# Designing a minibinder for a lipocalin-like protein

The target is a lipocalin-like domain-containing protein from Ignavibacteria. Its site spans loops, strands and a helical segment, mixing prolines and aromatic rings with polar and charged side chains.

Target sequence: MNCFNSYFFLFLIFIAGNITAQSESSFNANFDLSRVEGVWIIDLRPTPDSEPYLKEFVIENIEGNSFSGIFYDTDFENGSFNLSWDKLYFAFTTKDASNTYFHSGYVEEEIMYGISFSPERSFTAPWRGKKND

Starting binder, 93 residues: EEDDEGKTLDEQVEDFIKRNVKDPKTRELVLKLAEKLLKYFKENPEKVKAMDPKEASKLGNKMINELQKENPDADGVVFQYLPMVFDFIKAKQ

Computed backbone of the complex, before any changes:
Amino acid sequence: MNCFNSYFFLFLIFIAGNITAQSESSFNANFDLSRVEGVWIIDLRPTPDSEPYLKEFVIENIEGNSFSGIFYDTDFENGSFNLSWDKLYFAFTTKDASNTYFHSGYVEEEIMYGISFSPERSFTAPWRGKKND
Amino acid sequence: EEDDEGKTLDEQVEDFIKRNVKDPKTRELVLKLAEKLLKYFKENPEKVKAMDPKEASKLGNKMINELQKENPDADGVVFQYLPMVFDFIKAKQ
């Protein structure tokens, strides 16, 4: 069952209630970061009906909640995980000569879901990824 | 240069864009970007294989800036197609 959609619906119902009574939300916060480290194949296709556009997202040098890596052939060192939720959330930025790109997302059931944002180019680019062994 | 069906590079790029970009307005602008890119590589054939990602990004940003000046209402998604087109051209050389 996709608990995220159920959470959003149930959360709206319980605005006046307390969320801590939700026994079905016993998510395993014990993430195995060694399974996250490495190469993810991400699909950066511009629209759902365009052909796949596969690139690498490399997660490396995990220290606590911090990481570095390579996203779309661009090094970054400012990666940050948030391990306090039911999914493994992440965020980081990359830069080229002209623009800063903002990337965030989460990992759920071995699928990575991300969004990249460029204020200078006025785009929001959702993407998905899977671990490359 | 021609592919297995006797198509020029220009025709191959046009076909690639038509099958990947369905919205007519977006497609027209992506075709304009491709035309600029193809002209650049015809004038600089040695750059196609030698251009690293940073050089490619600089070229792409220049072409996007030029298109935005000509088409100030261009949707941001137009510019997301440019790396795909660039990689397609590079793979054919």

All structures and binding outcomes here are predictions, with no affinity measurements behind them. Residues belong to the binder unless identified as the target's. Each mutant is compared with the working design, the best so far.

## 1. S57R, N65Q, F79H and Y81L

Problem: How do these mutations affect the starting design?

Solution: They are predicted to impair binding. Positions 57, 65 and 81 lose hydrogen bonds to target Asp96, Arg121 and Thr47, respectively. His79 packs against target Arg121, apparently too little compensation, though no single mutation can be blamed.

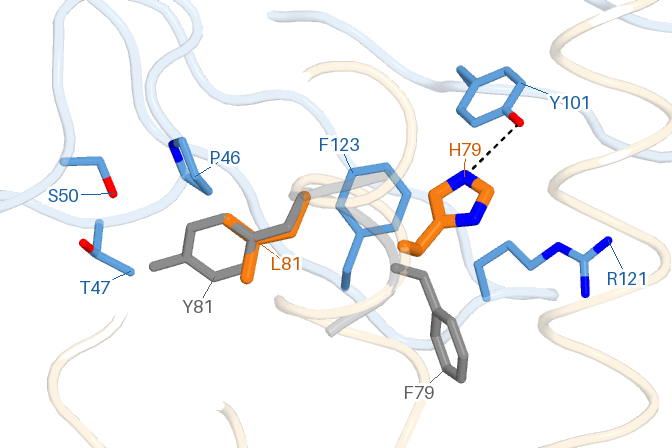
Y81L and F79H near target Pro46, Thr47 and Arg121, with old side chains gray, new ones orange and target residues blue. These views use one predicted model apiece and draw its polar contacts as dashes; a bond that most other predictions lack is treated as absent in the text.

## 2. I64Y and G76M

Problem: What happens when both side chains grow?

Solution: Predicted affinity is far lower, and no reliable pose emerges. Originally, Ile64 in helix 4 rests against target Arg121, which Gly76 in helix 5 only grazes. Added bulk may crowd this spot.

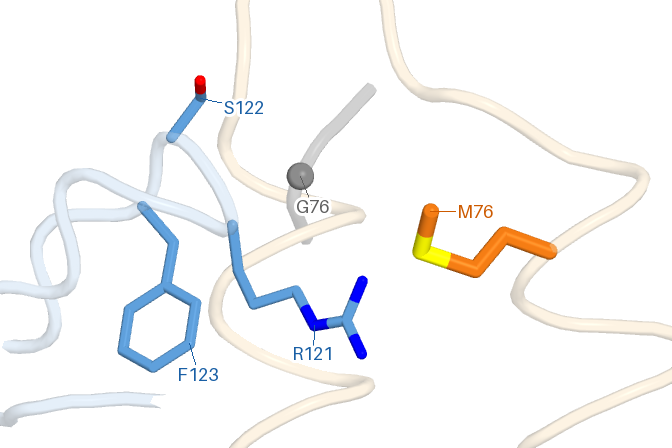
G76M, overlaid on the earlier pose, beside target Arg121, Ser122 and Phe123.

## 3. F16Y and I64D

Problem: What follows from adding a hydroxyl and a negative charge?

Solution: The pair is predicted to be severely damaging. Phe16 in helix 1 has only marginal contact with target Glu51, while Asp64 replaces a hydrophobic neighbor of target Arg121. Opposite charges might attract, but there is no dependable pose to support that pairing.

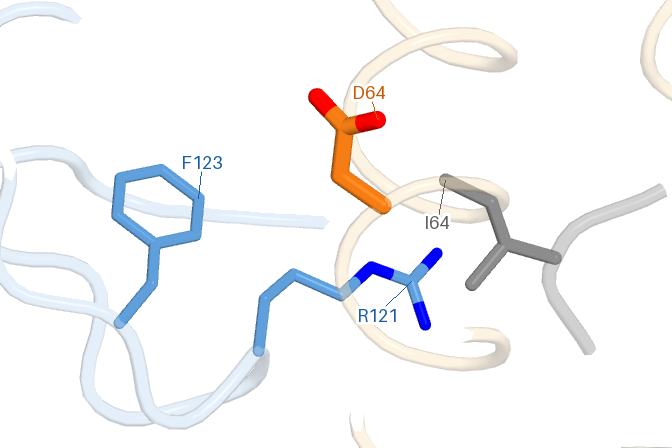
I64D, overlaid on the earlier pose, near target Arg121 and Phe123.

## 4. Q68H and D87E

Problem: How do these two polar exchanges fare?

Solution: Predicted binding is much weaker, with the binder's placement uncertain. In the working design, Gln68 hydrogen-bonds to target Arg121, while Asp87 hydrogen-bonds to target Tyr53 and forms a salt bridge with target Lys55. Altered reach could disturb either patch.

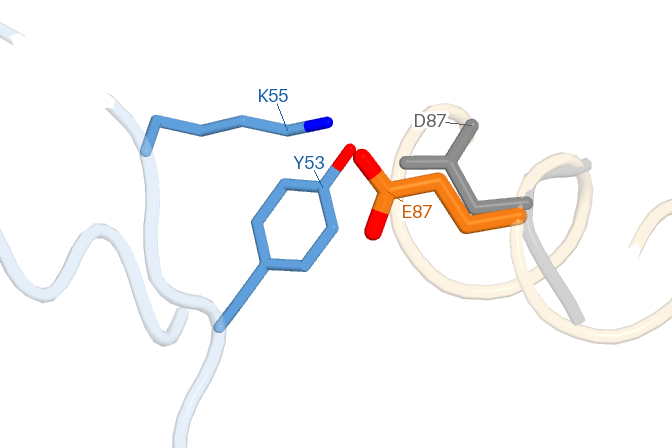
D87E, overlaid on the earlier pose, beside target Tyr53 and Lys55.

## 5. F79L and D87R

Problem: What do ring removal and charge reversal do in helix 5?

Solution: Together they are predicted to be very harmful. Phe79 only brushes target Arg121, but Asp87 pairs with target Lys55, which arginine would probably repel. No trustworthy pose is available to check this.

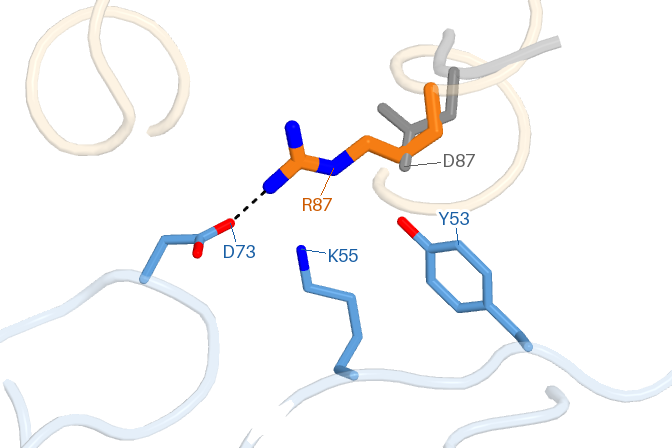
D87R with target Tyr53, Lys55 and Asp73.

## 6. Y81F

Problem: What is the effect of removing this helix 5 hydroxyl?

Solution: Y81F is predicted to improve binding and joins the working design. The hydrogen bond to target Thr47 disappears, but the ring now lies against both target Pro46 and Thr47. Nonpolar packing may be worth more here than a bond that requires stripping water from a hydroxyl.

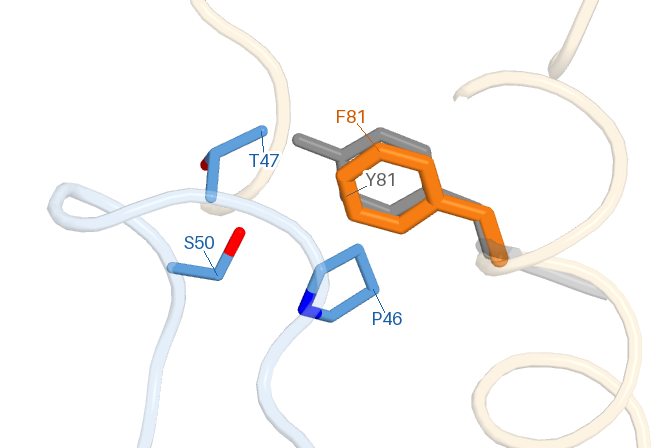
Y81F beside target Pro46, Thr47 and Ser50.

## 7. N65F, Q80F, F81M and D87E

Problem: How does the interface respond to this combination?

Solution: Predicted affinity is much lower. Phe65 touches target Ser98 but cannot keep asparagine's hydrogen bond to target Arg121. Phe80 exchanges target Pro46 for target Ala125, and Met81 loses target Thr47. Glu87 preserves aspartate's contacts, although Pro83 separates from target Tyr53. Several of these losses may contribute.

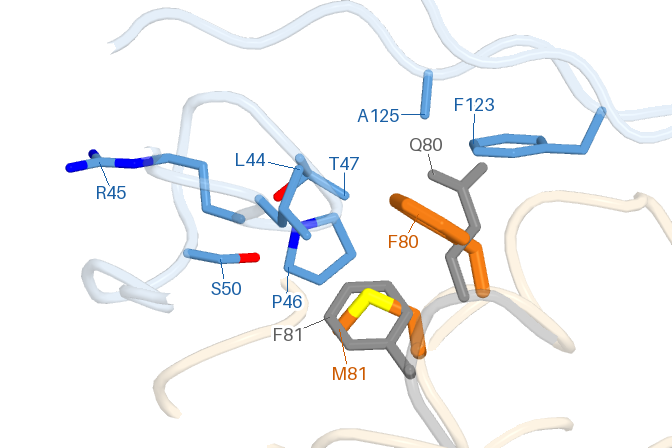
Q80F and F81M near target Pro46, Thr47, Phe123 and Ala125.

## 8. S57A

Problem: Does this helix 4 hydroxyl matter?

Solution: Its removal is predicted to be harmless but brings no clear gain, so the working design keeps serine. Alanine packs against target Asp96 where serine makes a hydrogen bond, suggesting that the bond adds little.

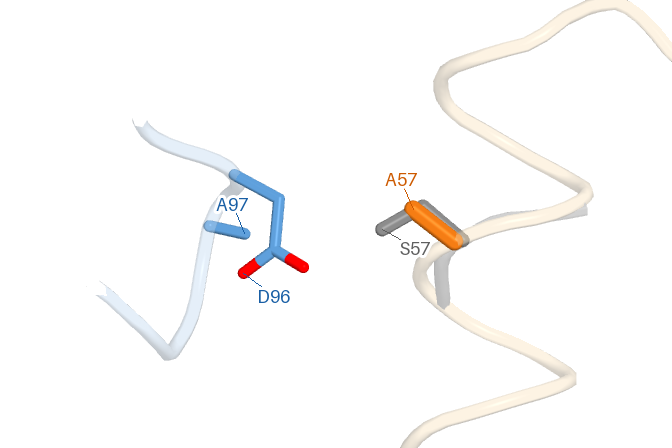
S57A beside target Asp96 and Ala97.

## 9. K47E, S57A, P83I and M84W

Problem: What do these mutations across helices 3 to 5 do?

Solution: Predicted binding is stronger, and all four are carried forward. Trp84 keeps methionine's contacts with target Pro46 and Tyr53 and also covers target Ser50, Glu51 and Pro52. Ile83 trades proline's contacts with target Tyr53 for packing against target Tyr72.

Ala57 meets target Asp73, nearby Lys54 gains a salt bridge to target Asp75, and position 47 still has no lasting contact. The broad tryptophan ring plausibly suits the target loop, but its contribution is not isolated.

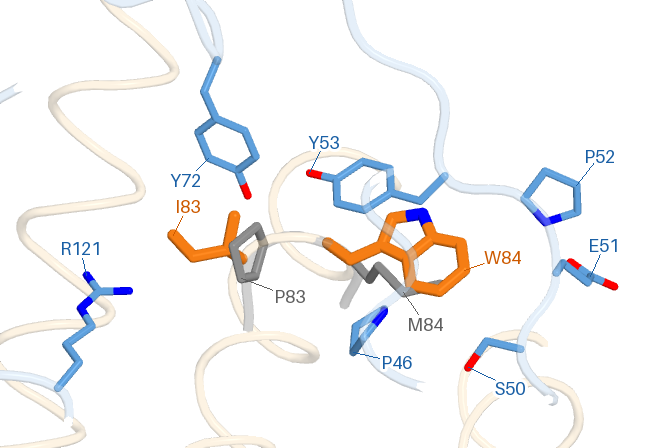
M84W and P83I among target Pro46, Ser50, Glu51, Pro52, Tyr53 and Tyr72.

## 10. N20H and N65D

Problem: What comes of replacing these two asparagines?

Solution: The mutations are predicted to impair binding greatly. His20 still touches target Glu51 but loses the hydrogen bonds to it and to target Ser50. Asp65 gains a salt bridge to target Arg121, yet sits near the negative charge of target Asp96. Neutral asparagine probably fits better between these opposite charges.

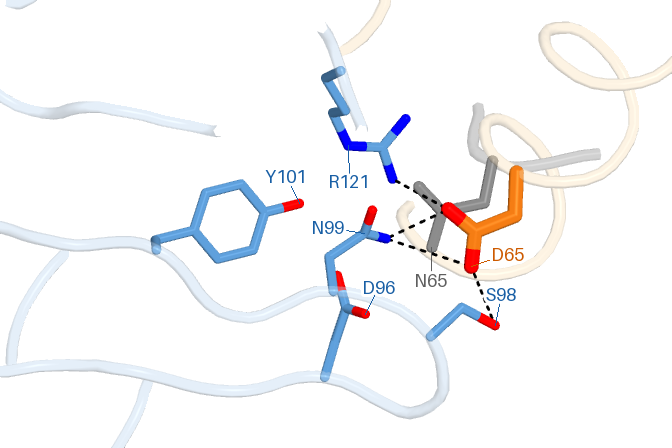
N65D among target Asp96, Ser98, Asn99 and Arg121.

## 11. F81Y and W84Y

Problem: How does tyrosine fare at both aromatic positions?

Solution: Predicted affinity is lower. Tyr81 regains the hydrogen bond to target Thr47, and Tyr84 bonds to the backbone of target Glu51 and Pro52. However, position 84 covers less of the loop, and Asn20 loses its backbone bond to target Ser50. The added bonds apparently do not repay these losses.

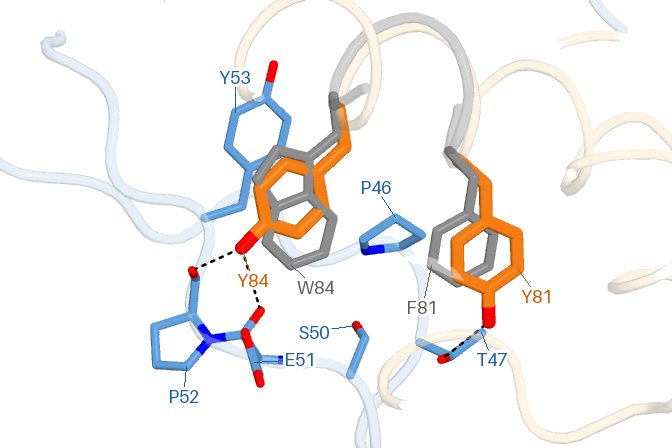
W84Y and F81Y near target Pro46, Thr47, Glu51, Pro52 and Tyr53.

## 12. I64L

Problem: Does moving the side chain's branch point matter?

Solution: Leucine is predicted to be tolerated, with little change, so isoleucine stays. Leu64 makes fuller contact with target Arg121, while Asn61 replaces Asn65 in hydrogen-bonding to target Asp96. The rearrangements seem to balance out.

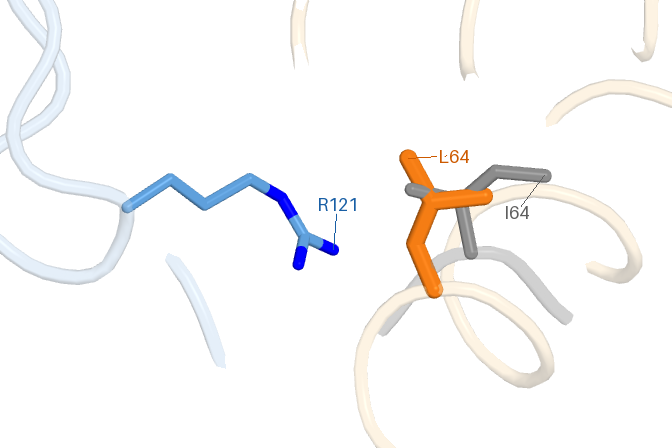
I64L beside target Arg121.

## 13. E55Q and I64V

Problem: What happens when helix 4 loses a charge and some bulk?

Solution: The pair is predicted to be advantageous and enters the working design. Position 55 has no persistent target contact either way, and Val64, like isoleucine, only skims target Arg121. Gln80 gains a hydrogen bond to that arginine. Less negative charge might also suit the acidic site, but the mutated residues' own contacts do not explain the gain.

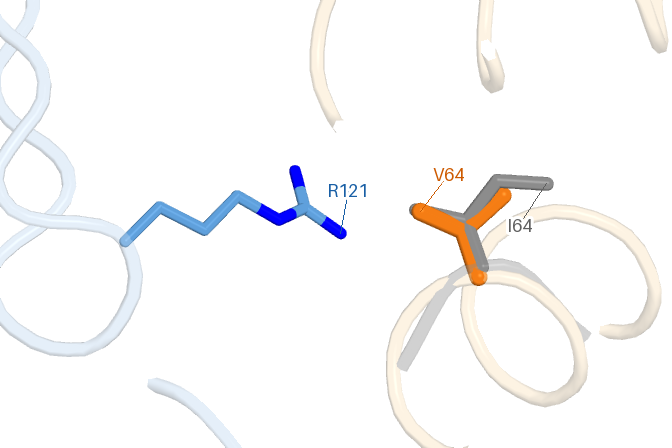
I64V beside target Arg121.

## 14. N20S and V64Q

Problem: What results from shortening one side chain and lengthening another?

Solution: Predicted binding is far weaker, and the pose is unresolved. Serine may be too short to reproduce Asn20's bonds to target Glu51, while glutamine puts a longer, polar group near target Arg121. Either could be responsible.

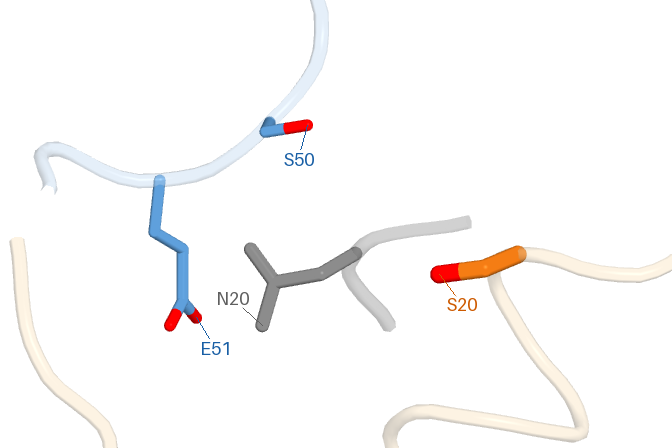
N20S, overlaid on the earlier pose, beside target Ser50 and Glu51.

## 15. A57P

Problem: How does proline fare here in helix 4?

Solution: It is predicted to be harmful. Contact with target Asp73 persists, but Lys54 no longer packs against target Asp75. Proline lacks the backbone hydrogen that helps hold a helix together, so local distortion is plausible.

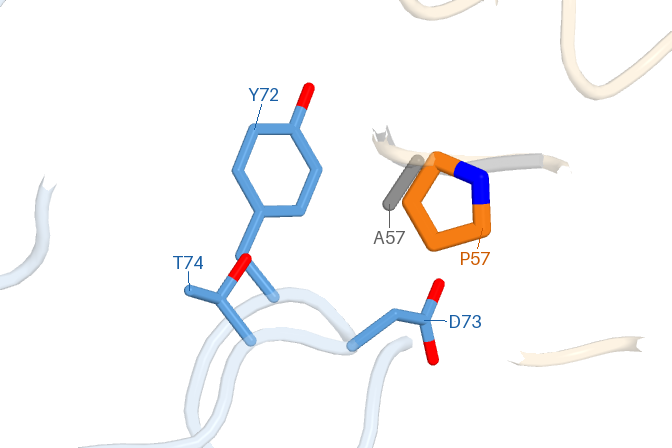
A57P near target Tyr72, Asp73 and Thr74.

## 16. N20R

Problem: What does a positive charge do beside target Glu51?

Solution: N20R is predicted to be highly damaging, leaving no credible pose. From helix 1, Asn20 hydrogen-bonds to both the backbone and side chain of target Glu51. Arginine is probably too long for that arrangement, despite its complementary charge.

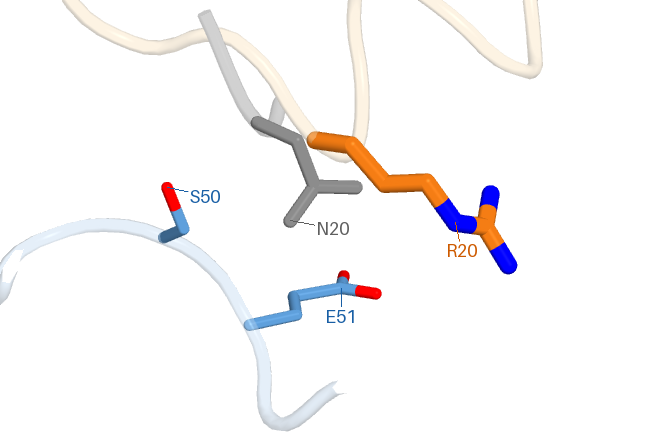
N20R with target Ser50 and Glu51.

## 17. V64W

Problem: What is the effect of a large aromatic ring here?

Solution: Predicted affinity is far lower. Trp64 lies against target Arg121 more fully than valine does, and Asn61 gains hydrogen bonds. However, Lys54 loses its salt bridge to target Asp75, and Ala57 leaves target Asp73. The ring may shift helix 4 out of position.

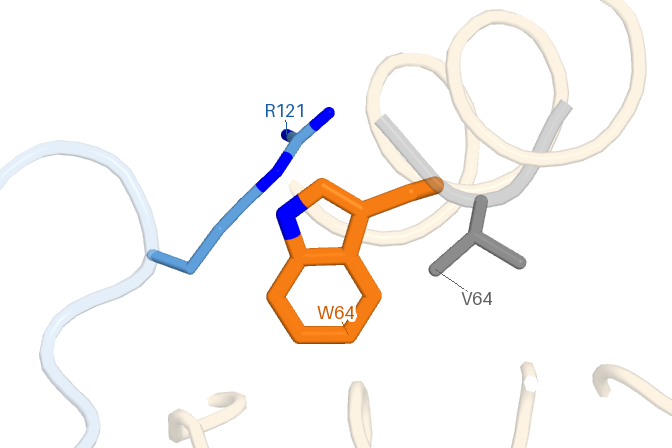
V64W beside target Arg121, with the old binder overlaid on the new pose.

## What this target wants from a binder

The best design is mutant 13, carrying K47E, E55Q, S57A, I64V, Y81F, P83I and M84W. Its interface is modelled with confidence, and its predicted binding is far stronger than the starting design's.

Final sequence: EEDDEGKTLDEQVEDFIKRNVKDPKTRELVLKLAEKLLKYFKENPEEVKAMDPKQAAKLGNKMVNELQKENPDADGVVFQFLIWVFDFIKAKQ

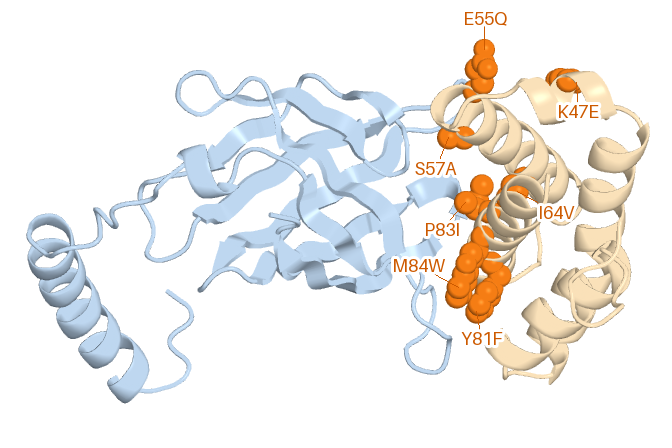
The final complex, with the target pale blue, the binder pale orange and side chains that differ from the start as orange spheres.

The predictions favor hydrophobic packing from helix 5: Phe81 against target Pro46 and Thr47, Trp84 across target Pro46 and Ser50 through Tyr53, and Ile83 against target Tyr72. Only phenylalanine's benefit is shown in isolation.

Around that patch, they favor keeping neutral amides: Asn20 at target Ser50 and Glu51, Asn65 among target Asp96, Asn99 and Arg121, and Gln68 and Gln80 by that same arginine. Arg19, Lys54 and Asp87 supply charges complementary to target Glu51, Asp75 and Lys55, respectively. Position 57 suits alanine or serine, and position 64 a modest aliphatic side chain.

The predictions argue against arginine at 20, proline at 57 and tryptophan at 64. Combined mutants also cast doubt on polar residues at 64, a negative charge at 65 and a positive charge at 87. An added hydrogen bond or salt bridge does not ensure stronger predicted binding when neighboring contacts are lost.